# Mutations in a minibinder against a Phytophthora RUN domain-containing protein

The target is a RUN domain-containing protein from Phytophthora.

Target sequence, possibly a single domain: MAPDLEAGTFRGLAALARNWNAFTLFFQDVQIRLGRLDEIAENSLVATTTTSITITRNSLCYIFPHLMRHGLDRGEGGNQWSHIASSLLNRRIVMSGSVHFNWDSANKRVVGLFTQADMVSPLLHLLGSLEDISRIFTNALIDPECNLIDMKYLDKYKVW

Starting binder sequence: RNLYDEEAILTSIEPIEDDDTGTLRFVFHPVDDDDDDGDNDLVIDLELNKSTGEPSIRVYRRN

Nothing here has been measured: all structures and effects on binding are computed predictions.

## Trial 1: E7V/L24F

E7V/L24F is predicted to bind more loosely than the starting design, which serves as the first template. Binder loop residue E7 forms a salt bridge with target R33, which valine only grazes. On binder strand 3, F24 keeps the leucine's contacts with target L13 and A17 but trades L16 for W160. The lost charge pair is a plausible cost, though either mutation could be responsible, and neither is kept.

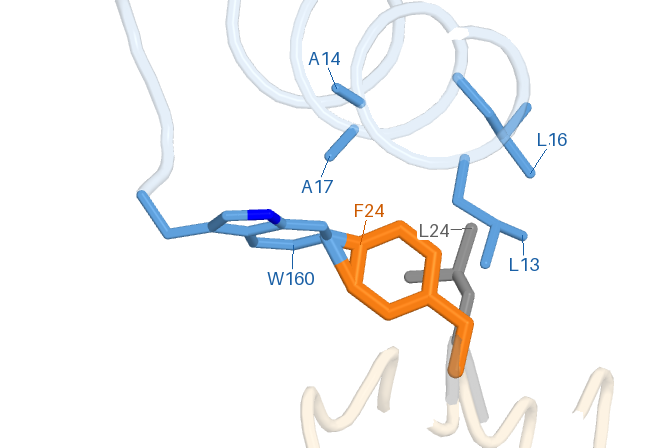
L24F beside target L13, L16, A17 and W160, with the old side chain gray, the new one orange and target residues blue. In every panel, a dashed line is a polar contact in that particular model; some don't hold up in repeat predictions, and the text doesn't count them.

## Trial 2: L3R/L46F

The predicted effect of L3R/L46F is to weaken binding greatly. On template strand 1, L3 hydrogen-bonds to target L37 through the backbone and rests against L37 and E39, while L46 on strand 4 meets target F101. The variant cannot be placed reliably and is dropped. Added charge or bulk may disrupt these leucine contacts.

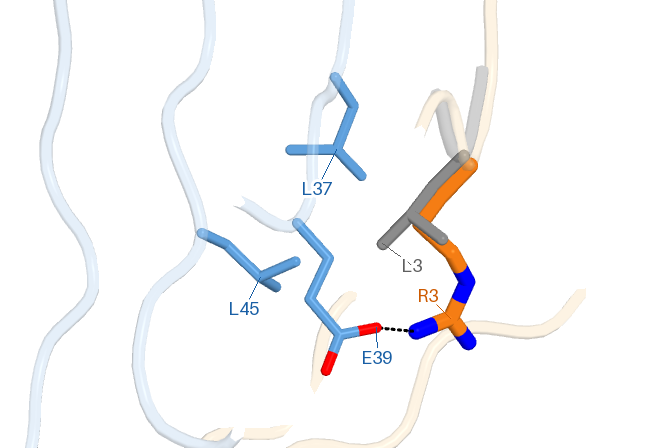
L3R beside target L37, E39 and L45.

## Trial 3: G22R/N40G

The G22R/N40G variant is expected to keep about the same affinity. On binder strand 3, R22 gains a salt bridge with target E6 and leans on target F10, which binder E17 no longer contacts. These changes may offset each other. Binder position 40 makes no lasting contact in either form, and the template is unchanged.

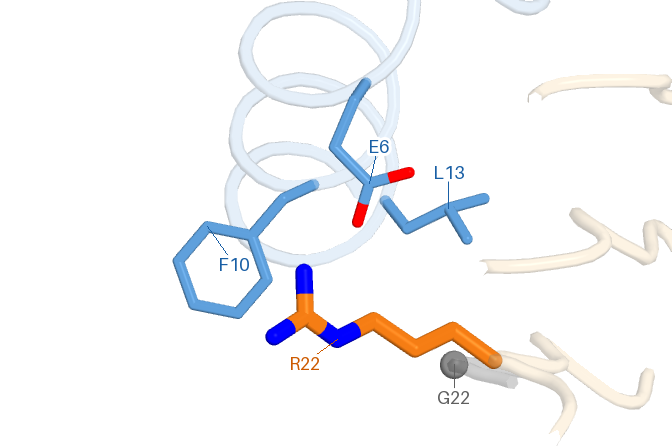
G22R beside target E6, F10 and L13.

## Trial 4: E7L/L48S

For E7L/L48S, predicted affinity is sharply down. Leucine cannot form the salt bridge from binder E7 to target R33, and serine shortens the strand 4 side chain that lies against target G8 and T9. With no dependable model of the complex, the two effects cannot be separated. Both mutations are discarded.

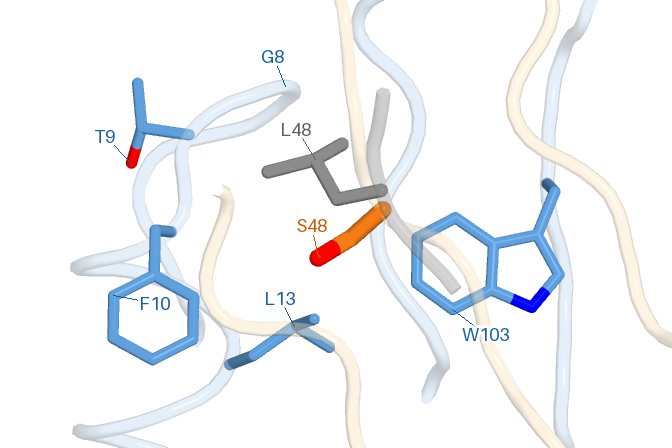
L48S, overlaid on the template's pose, near target G8, T9 and F10.

## Trial 5: E17F/L48E

E17F/L48E is predicted to bind more tightly than the template. On binder strand 2, F17 keeps the glutamate's contact with target F10 and extends to helix residues L13 and A14, a nonpolar patch that plausibly suits an aromatic ring. Binder position 48 moves from target G8 and T9 to F10. Binder K50 also reaches target F10, and binder I57 gains a backbone hydrogen bond to target N43. Neither mutation can be credited alone, and both enter the template.

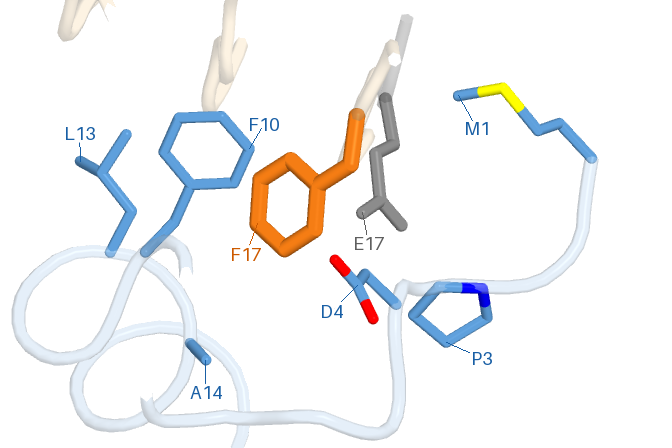
E17F beside target F10, L13 and A14.

## Trial 6: Y4D/D5L/L46V

The computed effect of Y4D/D5L/L46V is to weaken binding severely. In the template, Y4 covers target L34, D5 brushes target G35 and R36, and L46 sits against target F101 and V110. The variant has no trustworthy placement and is set aside. Aspartate and valine offer less nonpolar surface than the residues they replace, which may leave both hydrophobic patches poorly covered.

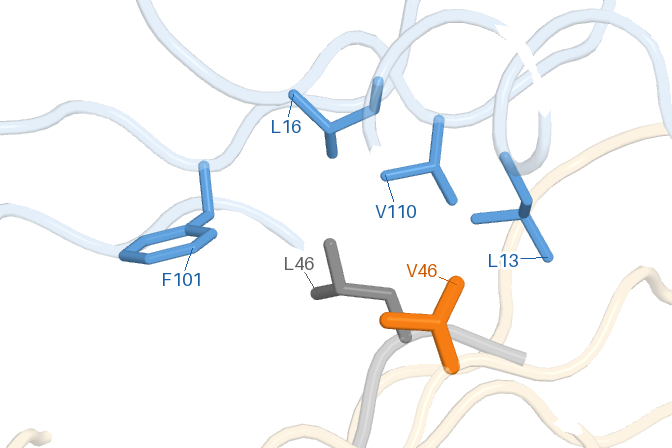
L46V, overlaid on the template's pose, near target L13, L16, F101 and V110.

## Trial 7: L3E/V31R

The L3E/V31R variant is predicted to lose much of its affinity. Its bound position is uncertain, and it is not retained. Binder loop residue V31 only skims target R33, whereas binder L3 lies against target L37 and E39, where a glutamate could be repelled. Together with trial 2, this suggests that position 3 tolerates neither charge, although neither substitution is tested alone.

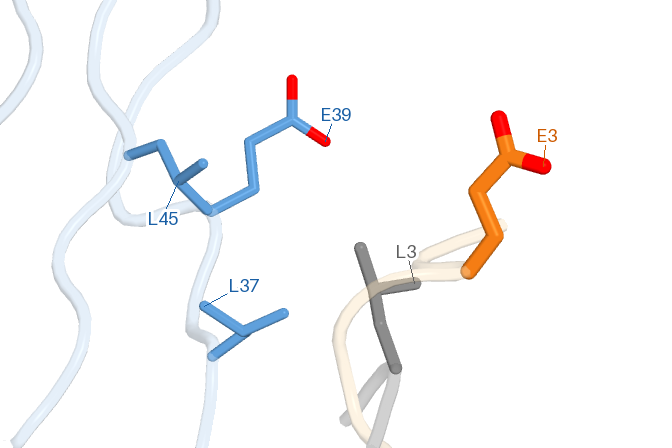
L3E beside target L37, E39 and L45.

## Trial 8: N2T/E6G/I13L

With N2T/E6G/I13L, computed affinity goes up. Binder N2 hydrogen-bonds to target D38 and the L37 backbone, whereas T2 bonds to D38 and R36 and also rests against R36. Binder G6 gains a backbone hydrogen bond with target G35, perhaps because glycine lets the loop bend closer. Nearby, binder D5 forms a salt bridge with target R36.

Binder L13 contacts target W20, as the isoleucine does. Closer pairing along the target strand may explain the gain, despite binder F17 leaving target F10 and binder F26 and I44 leaving target F101. All three mutations join the template.

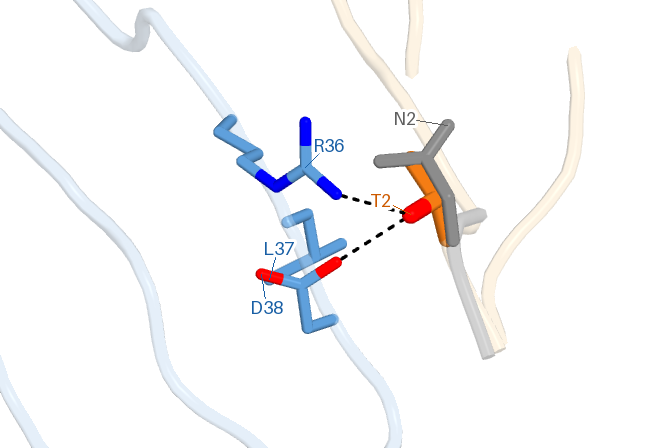
N2T beside target R36, L37 and D38.

## Trial 9: G22R/S56R

G22R/S56R is predicted to be practically indistinguishable from the template. Binder R22 lies against target W160 and hydrogen-bonds to its backbone, while R56 on strand 5 hardly reaches the target. Other binder residues also gain contact with W160, but binder Y4, E7 and F17 lose packing against target G35, R33 and L13, respectively. Gains and losses may cancel, and the template stands.

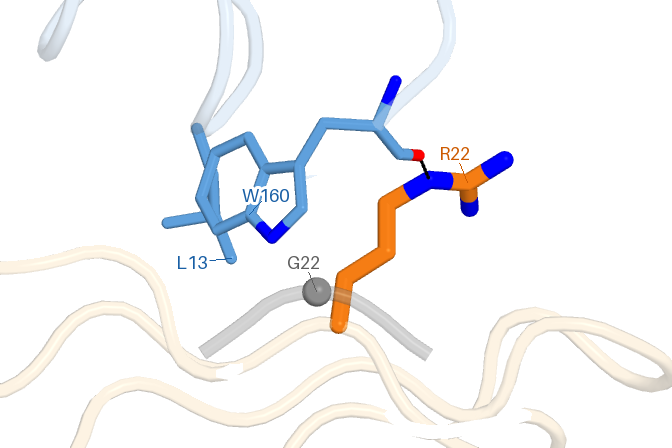
G22R beside target L13 and W160.

## Trial 10: I16V/G22R/D39A

The modelled effect of I16V/G22R/D39A is to leave binding about as it is. Binder positions 16 and 39 have no stable target contact before or after, and R22 only grazes target L13. Binder F17 loses contact with target L13, A14 and A17 at no evident cost, so those contacts may be dispensable in this template. None of the mutations is adopted.

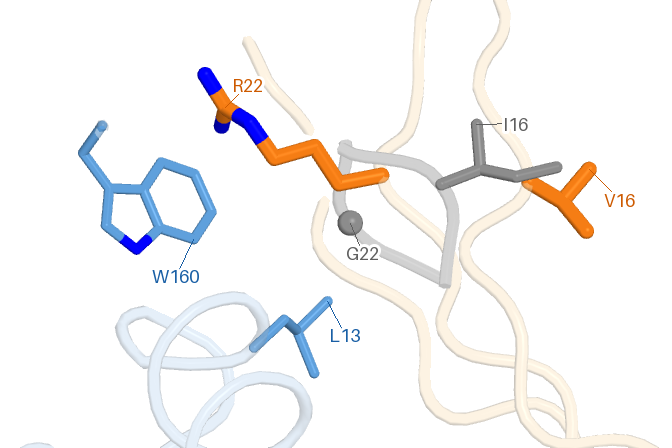
G22R and I16V with target L13 and W160.

## Trial 11: A8M/F28V/E47V

The A8M/F28V/E47V variant suffers a large predicted loss of affinity. In the template, A8 on strand 2 pairs with the backbone of target L34, and F28 on strand 3 packs against the same residue. Binder E47 is peripheral. Crowding at position 8 or a gap at position 28 could be responsible, but no reliable complex is available to distinguish them. The template is retained.

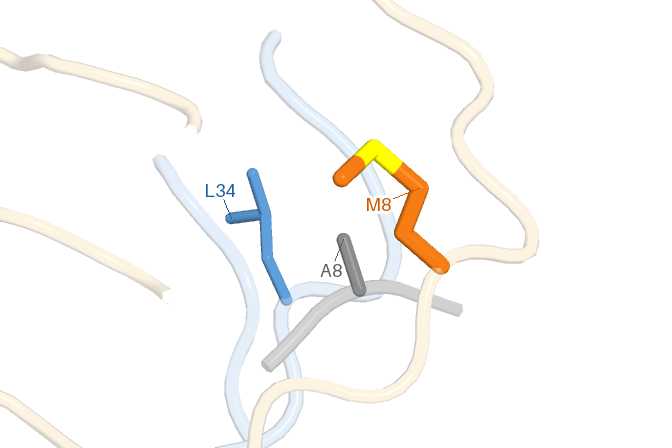
A8M beside target L34.

## Trial 12: Y4W/L46F/G53W

For Y4W/L46F/G53W, predicted affinity falls. Binder W4 and F46 keep their predecessors' contacts, and loop residue W53 adds packing against target K108 and R109. However, target R36 loses its hydrogen bond with binder T2 and its salt bridge with binder D5, and binder P15 leaves target Y157. The larger rings may shift the binder enough to break these interactions, and they are not kept.

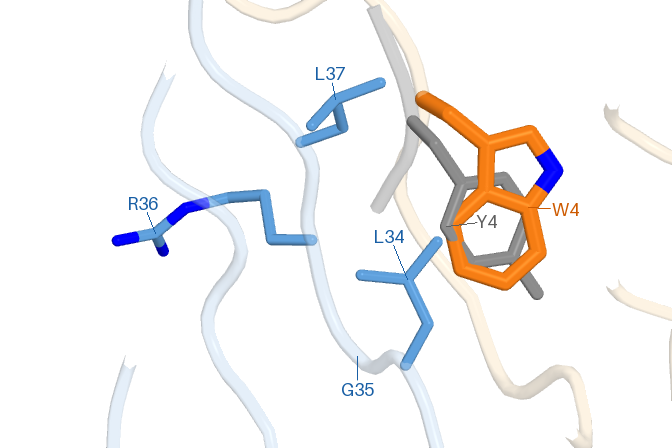
Y4W beside target L34, G35, R36 and L37.

## Trial 13: I16V/T23A

I16V/T23A is expected to bind more loosely than the template. The direct contacts do not explain this, since binder position 16 has no steady partner and position 23 only brushes target L13. Elsewhere, binder P15 and F17 lose target Y157, and binder D18 loses its backbone hydrogen bond to target W160. An indirect effect on the binder's sheet is possible, as alanine favors strands less than threonine does. The pair is dropped.

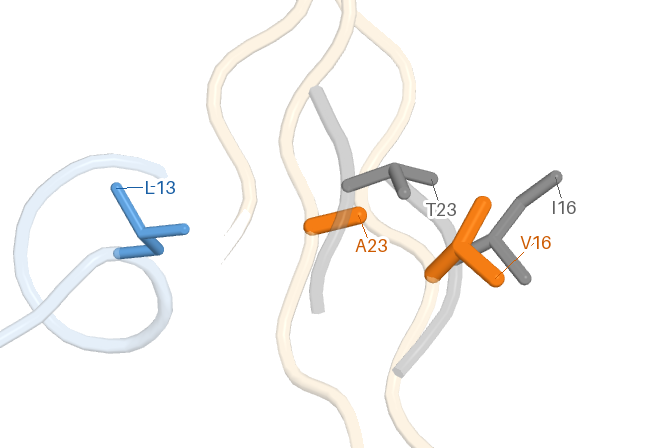
T23A and I16V with target L13.

## Trial 14: L13Y/F17Y

The predicted effect of L13Y/F17Y is to weaken binding. Binder Y13 still meets target W20. Binder F17 touches target L13, A14, A17, Y157 and W160, but Y17 retains only W160, and binder P15, D18 and E48 also lose contacts with target Y157 or W160. The added hydroxyl may fit poorly in this largely nonpolar site, though Y13 could contribute. The template is unchanged.

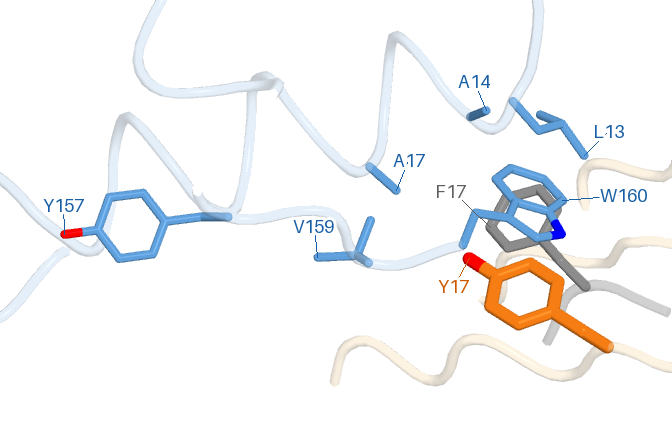
F17Y beside target L13, A14, A17, Y157 and W160.

## Trial 15: G6Y/E7W/K50V

The G6Y/E7W/K50V variant is computed to bind far more weakly. In the template, G6 hydrogen-bonds to target G35, E7 pairs with target R33, and K50 rests on target W160. The variant finds no convincing bound arrangement and is discarded. Two bulky aromatics may distort the loop while removing its salt bridge, and valine may be too short to reach W160.

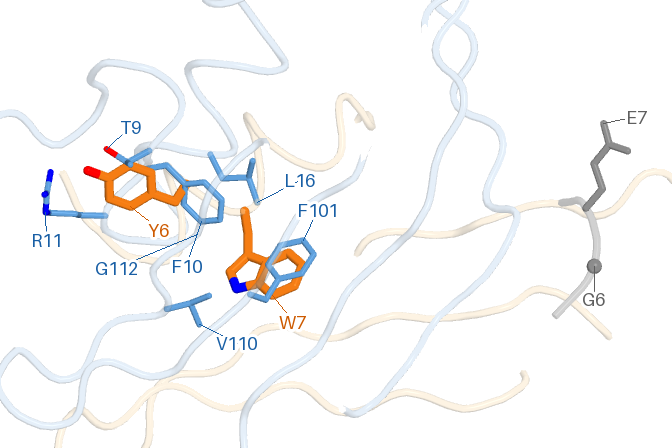
E7W and G6Y, overlaid on the template's pose, with target T9, F10, R11 and F101.

## Trial 16: R1S/A8Y/D18I

With R1S/A8Y/D18I, predicted affinity drops steeply. Binder S1 keeps the backbone hydrogen bond with target E39 but loses the salt bridge. Binder Y8 adds packing against target L34, while binder Y4 loses L34 and G35 and binder L3 stops packing against target L37. Binder I18 exchanges a hydrogen bond to target W160 for contacts with target L13 and A14. The loosening of strand 1 appears to outweigh the new contacts, and the template stands.

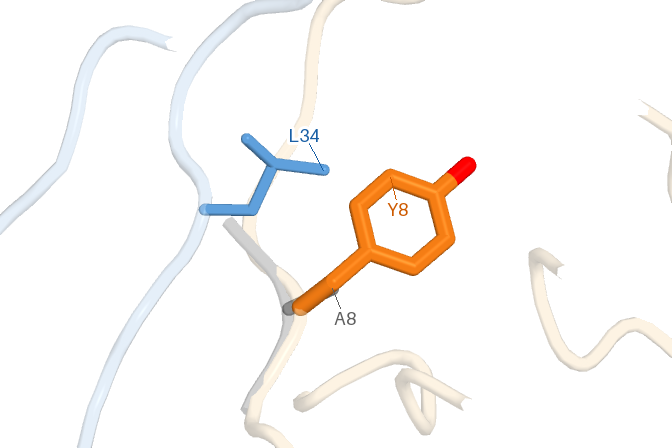
A8Y beside target L34.

## Trial 17: Y4V/D18I/E47L

Y4V/D18I/E47L is predicted to bind less tightly than the template. Binder V4 keeps its backbone bond with target L37 but packs there instead of against L34 and G35, and binder D5 loses its salt bridge with target R36. Binder I18 gives up the bond to target W160, and L47 scarcely reaches target V110. The cost may be spread over several sites, and no mutation is carried forward.

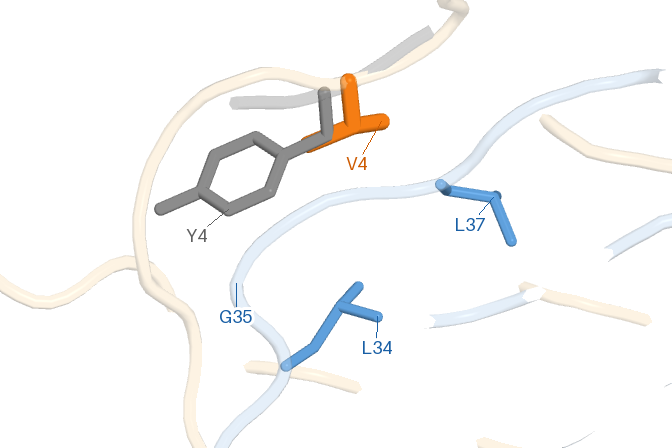
Y4V beside target L34, G35 and L37.

## Final design: N2T/E6G/I13L/E17F/L48E

The best design is the template from trial 8, which includes the mutations of trial 5. It is predicted to bind more tightly than the starting design, and its interface is modelled with confidence.

Final binder sequence: RTLYDGEAILTSLEPIFDDDTGTLRFVFHPVDDDDDDGDNDLVIDLEENKSTGEPSIRVYRRN

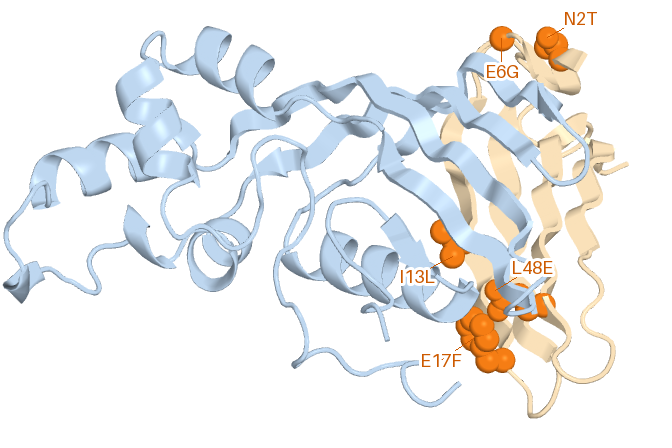
The final complex, with the target pale blue, the binder pale orange and side chains that differ from the start as orange spheres.

## What the target wants from a binder

The predictions favor backbone pairing between binder positions 1 to 10 and the target strand from I32 to E39. Complementary charges line this pairing, with binder R1, D5 and E7 facing target E39, R36 and R33. The favored strand and loop also carry a small hydrogen-bonding residue at position 2, leucine at 3, tyrosine at 4, glycine at 6 and alanine at 8.

Nonpolar side chains supply much of the remaining interface. Binder L10 and L13 meet target W20, binder F28 meets target L34, and binder L46 meets target F101. Phenylalanine at position 17 is favored together with glutamate at 48, and both contact target L13 and W160 in the final model.

The predictions disfavor variants with a charge at binder position 3, a hydrophobic residue at 7, bulk at 8, or a change of size at 4 or 46. Arginine at 22 brings no evident benefit, and variants that add packing while losing a salt bridge along the paired strand fare worse. Because every trial combines mutations, these preferences for individual positions remain inferences.